Scientist: The target is an SRPBCC domain-containing protein from Chitinophagaceae, possibly just one domain of it. Its sequence is MDTLKFSIHIDAPRARVWESLWSDAGYRYWTAAFMEGSYAETDWQEGGPIRFLSPGGNGMYSTIETLTPNERMVFLHHGEVKGGIAQPPAPWAGARERYSLHDEGGGTRVQAELDANEELAGYFNSTFPKAMERLRDYAEGAVVAG

The starting design is a 71-residue minibinder: SSLNLTPEEREALREQLQEFEEAAAALIEEIENFGDDEESEEKLLVAESNFFFALIRLIMLIMYLIRKHQQ

This is the structural model for those sequences.
Amino acid sequence: MDTLKFSIHIDAPRARVWESLWSDAGYRYWTAAFMEGSYAETDWQEGGPIRFLSPGGNGMYSTIETLTPNERMVFLHHGEVKGGIAQPPAPWAGARERYSLHDEGGGTRVQAELDANEELAGYFNSTFPKAMERLRDYAEGAVVAG
Amino acid sequence: SSLNLTPEEREALREQLQEFEEAAAALIEEIENFGDDEESEEKLLVAESNFFFALIRLIMLIMYLIRKHQQ
Repeated sequence: MDTLKFSIHIDAPRARVWESLWSDAGYRYWTAAFMEGSYAETDWQEGGPIRFLSPGGNGMYSTIETLTPNERMVFLHHGEVKGGIAQPPAPWAGARERYSLHDEGGGTRVQAELDANEELAGYFNSTFPKAMERLRDYAEGAVVAG
Repeated sequence: SSLNLTPEEREALREQLQEFEEAAAALIEEIENFGDDEESEEKLLVAESNFFFALIRLIMLIMYLIRKHQQ
């Protein structure tokens, strides 16, 4: 399992980029690059549960390991959700997904780090940059829904 | 002419192939029945998601078995 790294500059303050990442509307918009209809179920509590889901209730269940508003989010992944039902912990349990926001030239640098299975690295390397472009479009006000 | 799969590995592969076939058939049906309405759009998205995850699970199982038996 390798850690994949992605980065993008967004011409918006960290608070706007943070909202674009984790609000229901923002999250749905940028993650649509992976799967149309993707959403998150959580109370957004550090140490609390989160599910990353798609239509049909397929996805992952995780713990919010770190939540520092406007700065850092870390998810600790545990297993699959299949048809709305959490499966036993996966062999990749313990994989982390990390987001960090930094001030950069009047805007924000977003850094994403993802522990990924080798089988999916090609998919993430081709798709995650597209998701980050959608995030930028949303955060910079190119999308009316935000 | 096989990867010398154990009976358990062979059954797991057969089950995952069947799940993938069922998801593919369901997706084809939703494409064929697609209307330009919200219910059809939601059903198509569900079928697409089920198909995508079934495909991912199948690919991961196949690659795992190949790597395990190439040691």

What does the site look like?

Colleague: It is mostly loops, including target M35, E36, S54, P55, G56, N58, G59, K82 and N117, with E80 on a strand and E119, L120 and Y123 in a helix. The binder lays its second helix across them, while its first helix offers E19 to target K82. All structures and binding changes here are computed, not measured in a lab.

Scientist: Should I prioritize E41H/M63F?

Colleague: Yes, predicted binding rises, and this variant becomes the incumbent. Binder E41 has no stable contact, whereas H41 hydrogen-bonds to target E36, plausibly also removing an acid from beside an acid. F63 rests against target E119 as M63 does, and binder R57 gains a salt bridge to target E80. Neither swap can be credited alone.

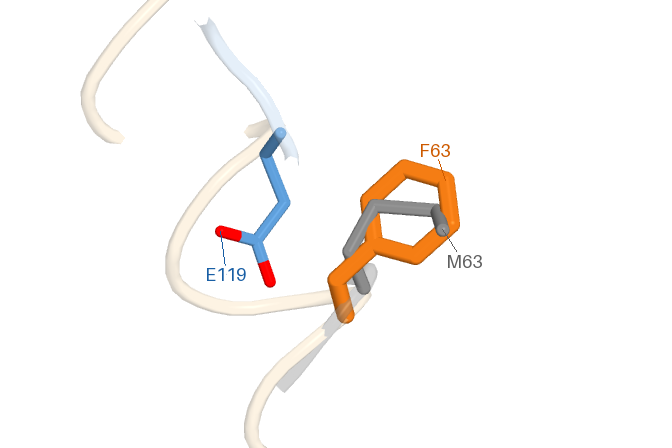
M63F beside target E119, with the old side chain gray, the new one orange and target residues blue. These views use one predicted model apiece and draw its polar contacts as dashes; the discussion ignores those that don't recur across predictions.

Scientist: Does V46I/F53H bind more tightly or more loosely than the incumbent?

Colleague: Far more loosely, by prediction. I46 keeps valine's contacts with target P55 and G56. F53 lies against target M35, N58 and G59; of these, H53 keeps only N58, adding a hydrogen bond to target S54. Binder I56 also loses target L120, and the R57 salt bridge goes. The smaller, more polar ring is the likelier culprit.

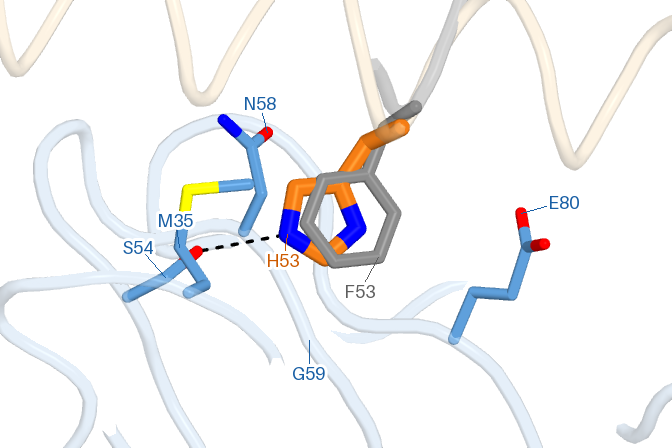
F53H among target M35, S54, N58, G59 and E80.

Scientist: Does E19K/F53M impair binding?

Colleague: Yes, predicted binding is severely impaired, and the binder cannot be placed reliably, so its new contacts are unknown. Lysine replaces the acid paired with target K82, which could turn attraction into repulsion, and flexible methionine may not reproduce the flat packing of F53.

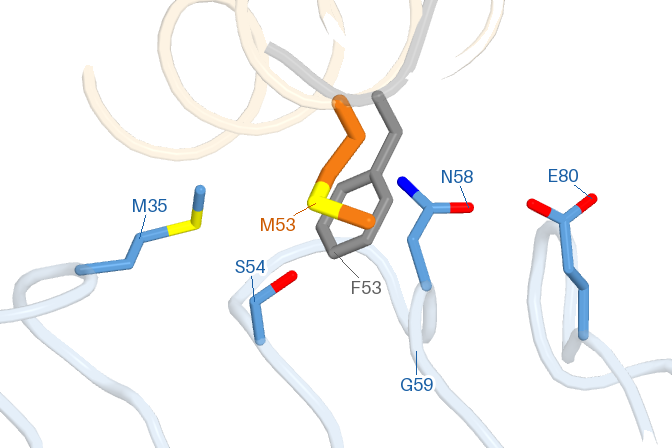
F53M with target M35, S54, N58, G59 and E80.

Scientist: Is N50Y/F52H/F53I a better binder than the incumbent?

Colleague: No, it is predicted to be much poorer, again with an uncertain placement. In the incumbent, N50 hydrogen-bonds to target N58, and F52 nestles against target M35 and Y123. Replacing both along with F53 probably disrupts the middle of the interface, though the damage cannot be apportioned.

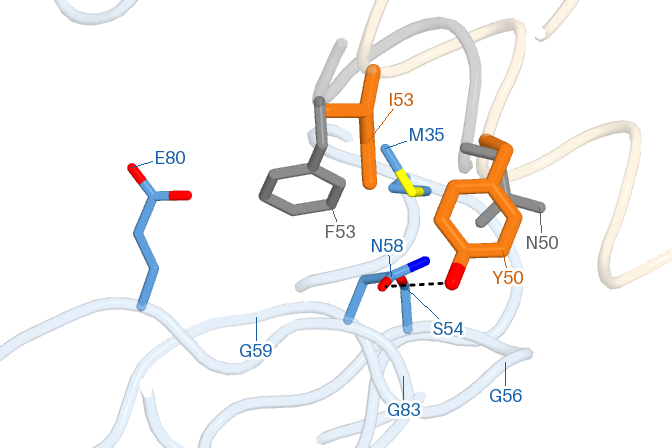
F53I and N50Y near target M35, S54, G56, N58 and G59.

Scientist: Does F34Y/L55K deserve priority?

Colleague: Yes, computed binding improves, so both swaps join the incumbent. Binder position 34 is in a loop and 55 is on the second helix, and neither holds a contact with the target before or after. Both become more polar, but the contacts do not explain the gain.

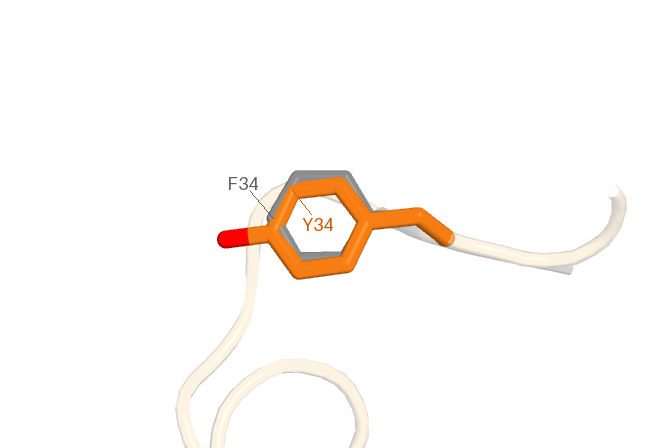
F34Y, with no target residue close enough to draw.

Scientist: Is E38P/Y64R tighter or looser?

Colleague: Neither; it is expected to bind about as well, and the incumbent stays. Binder position 38, near the start of the second helix, is clear of the target either way. R64 just grazes target P91, which Y64 does not, and so light a touch seems to add little.

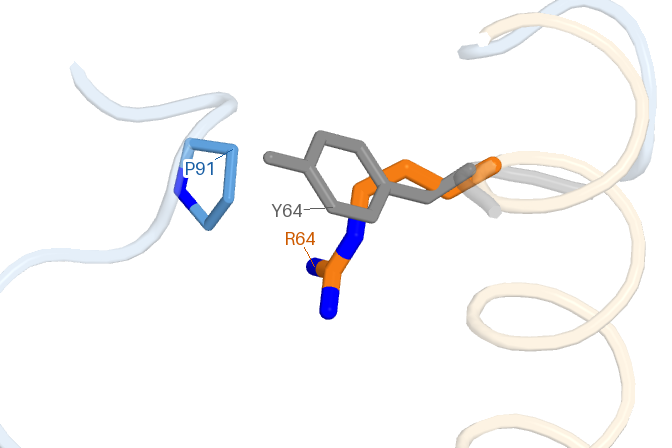
Y64R near target P91.

Scientist: Does H41R/L45H hurt binding?

Colleague: Yes, the prediction is weaker binding. R41 lacks the hydrogen bond that H41 makes to target E36, even though arginine's charge would seem to suit an acid. H45 still sits against target E36 and P55, but may cover the proline less favorably than hydrophobic leucine does.

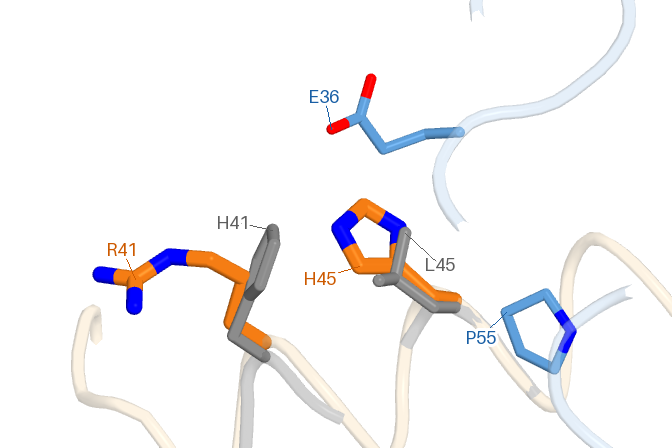
L45H and H41R beside target E36 and P55.

Scientist: Does E42K/Y64R make a better binder?

Colleague: No, it is modelled as on par, so it is not kept. The charge reversal at binder position 42 involves no lasting target contact in either form, and R64 again only brushes target P91.

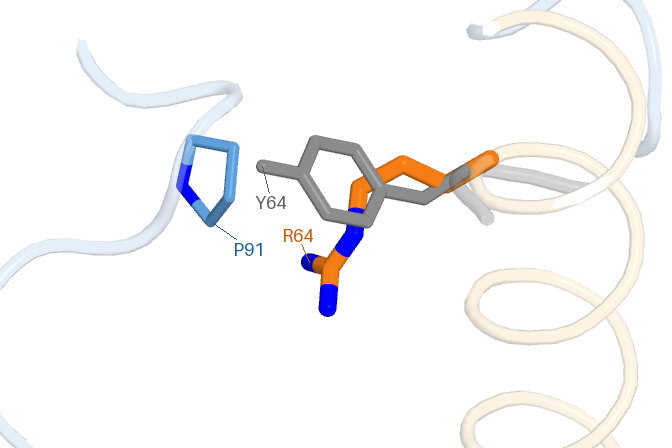
Y64R alongside target P91.

Scientist: Should I put V46I/I56W high on my list?

Colleague: There is no particular reason to; predicted binding is about unchanged, and the incumbent stands. I46 preserves the contacts with target P55 and G56. W56 keeps isoleucine's contact with target L120 and also reaches target Y123, so there seems to be room for a larger ring. The tolerance of V46I here also points to F53H as the earlier problem.

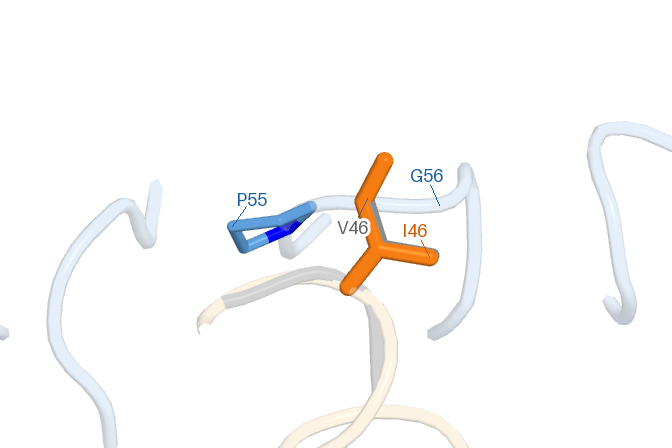
V46I against target P55 and G56.

Scientist: Which way does L45W/R67M move binding?

Colleague: Toward much looser binding, in the prediction. W45 keeps leucine's contact with target P55 but loses target E36, and the hydrogen bond from binder H41 to that acid disappears too. Uncharged M67 gives up the salt bridges R67 makes with target E118 and E119. Both ends of the interface lose contacts, and either loss could matter.

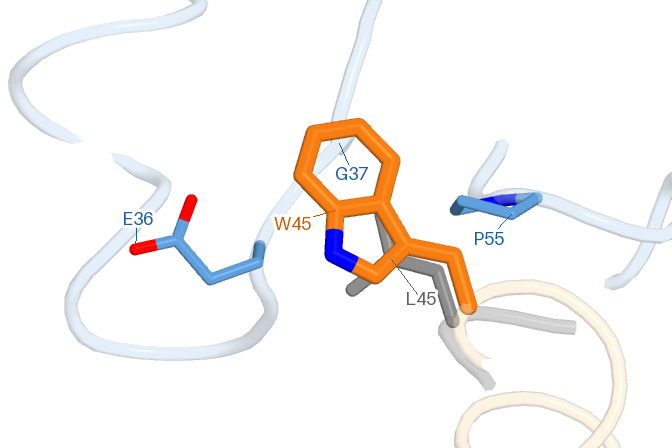
L45W near target E36, G37 and P55.

Scientist: Is binding impaired by E19R/F53K/I59V?

Colleague: Yes, it is predicted to fall sharply, with no trustworthy bound arrangement. R19 puts a positive charge where the partner of target K82 belongs, and K53 brings a charge to a spot filled by a hydrophobic ring. Binder I59 only skims target E119 in the incumbent, so its shortening is the least likely cause.

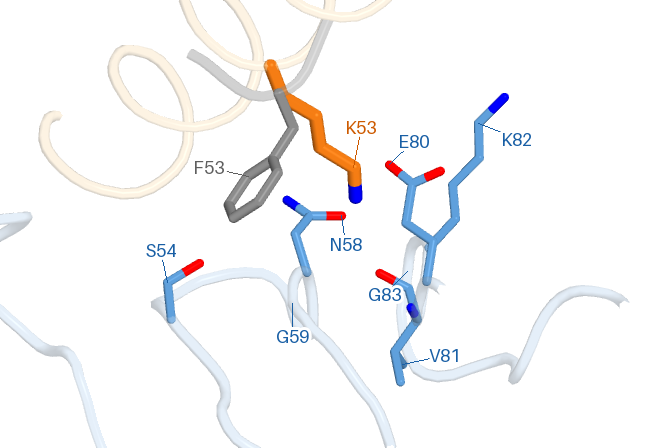
F53K, with the variant laid onto the earlier design's pose, near target S54, N58, G59, E80 and K82.

Scientist: Does S2P/E48K/Y64R outdo the incumbent?

Colleague: Yes, it is the better binder by prediction, and all three swaps carry forward. Binder position 2 stays away from the target. K48 lightly touches target M35, which E48 does not, and R64 grazes target P91. Since Y64R brings no gain in its other pairings, the other swaps may matter more. Lysine could suit the acidic neighborhood of target E36, but these faint contacts settle nothing.

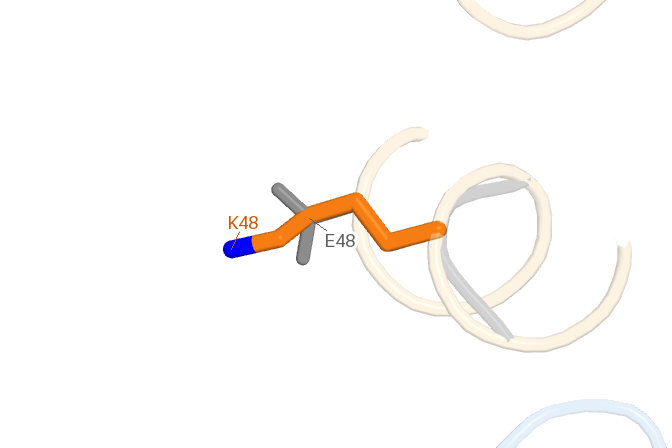
E48K, with no target residue near enough to be shown.

Scientist: Is E21V/D36G worth prioritizing?

Colleague: Not especially; computed binding stays about level, so the incumbent is retained. These swaps remove acids from the binder's first helix and the loop after it, and neither position engages the target before or after.

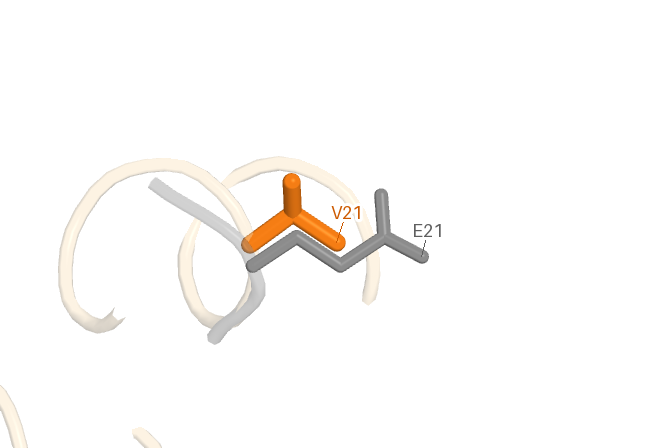
E21V, with no target residue within drawing range.

Scientist: Does E19Q/L45K/N50R tighten or loosen binding?

Colleague: It is predicted to loosen it greatly. Neutral Q19 loses the salt bridge to target K82, and long R50 merely brushes target N58, where asparagine forms a hydrogen bond. K45 still lies against target E36 and P55, but binder H41 loses its bond to that acid. Several polar links vanish together, so no one swap takes the blame.

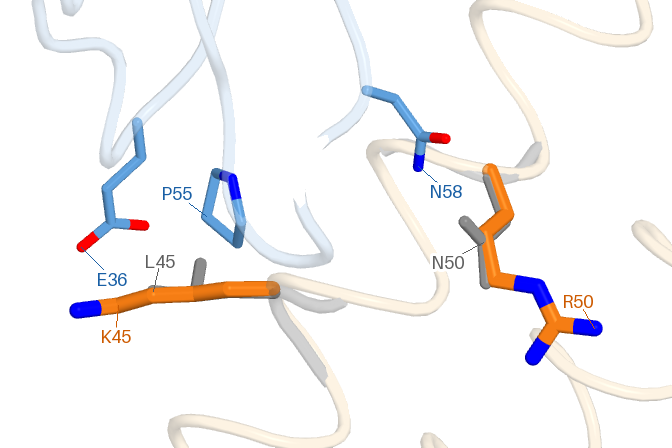
L45K and N50R with target E36, P55 and N58.

Scientist: Does S49Q/F63Y harm binding?

Colleague: Yes, predicted binding drops steeply, and the binder's position becomes uncertain. In the incumbent, little S49 hydrogen-bonds to target S54, N58 and the backbone of P55, and glutamine is probably too long for that snug spot. Y63 adds only a hydroxyl to the ring beside target E119, which looks milder, though it is not tested alone.

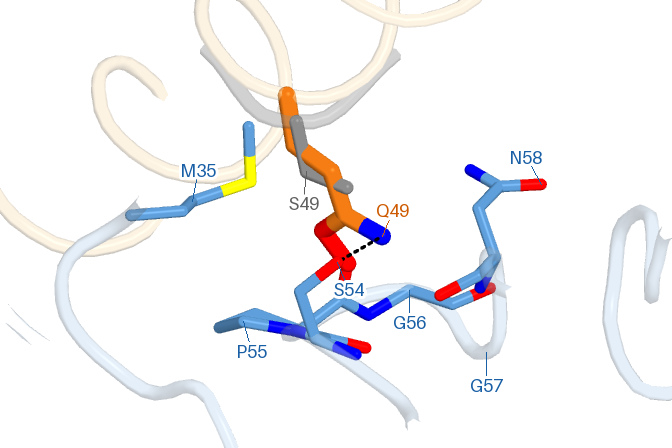
S49Q among target M35, S54, P55, G56, G57 and N58.

Scientist: Is E19K/H41D an improvement on the incumbent?

Colleague: No, it is predicted to be a poorer binder. K19 loses the salt bridge to target K82, and D41 loses the hydrogen bond to target E36; each now carries the same charge as its former partner. Binder S49 gains some packing against target P55, apparently too little to compensate.

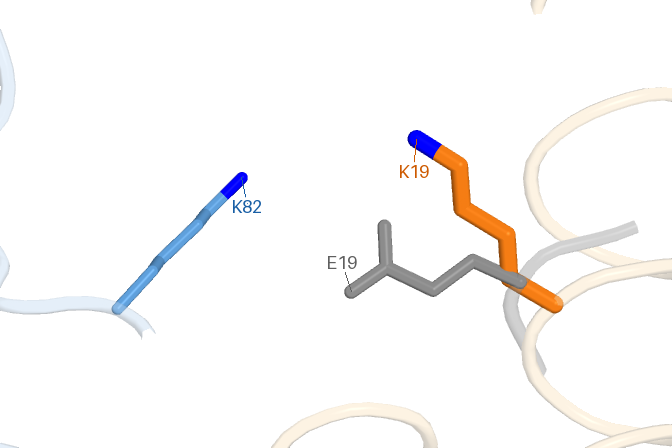
E19K near target K82.

Scientist: Which design comes out best overall?

Colleague: The one carrying S2P/F34Y/E41H/E48K/L55K/M63F/Y64R. It is predicted to bind far better than the start, with a confidently modelled interface. Its sequence is SPLNLTPEEREALREQLQEFEEAAAALIEEIENYGDDEESHEKLLVAKSNFFFAKIRLIMLIFRLIRKHQQ

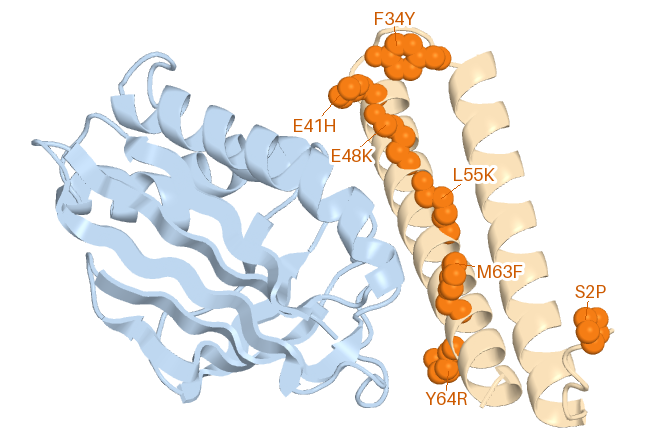
The whole final complex, with the target pale blue, the binder pale orange and side chains that differ from the start as orange spheres.

Scientist: So what does this target want from a binder?

Colleague: The predictions favor a helix with a hydrophobic center: F53 against target M35, N58 and G59, F52 against target M35 and Y123, and I56 on target L120. Beside it, they favor short polar side chains, S49 and N50, bonding to the target's S54 to N58 loop, with L45 and V46 covering target P55. Modestly larger hydrophobic residues appear tolerated at binder positions 46 and 56.

Around the rim, they favor matched partners: binder E19 for target K82, H41 for target E36, R57 for target E80, and R67 for target E119, on which F63 also rests.

Because the swaps come in groups, the warnings are inferences. Avoid replacing F53, since every variant that does so fares far worse in prediction. Be wary of bulky residues at binder positions 49 and 50, of exchanging L45, and of removing or reversing the charges that pair with the target.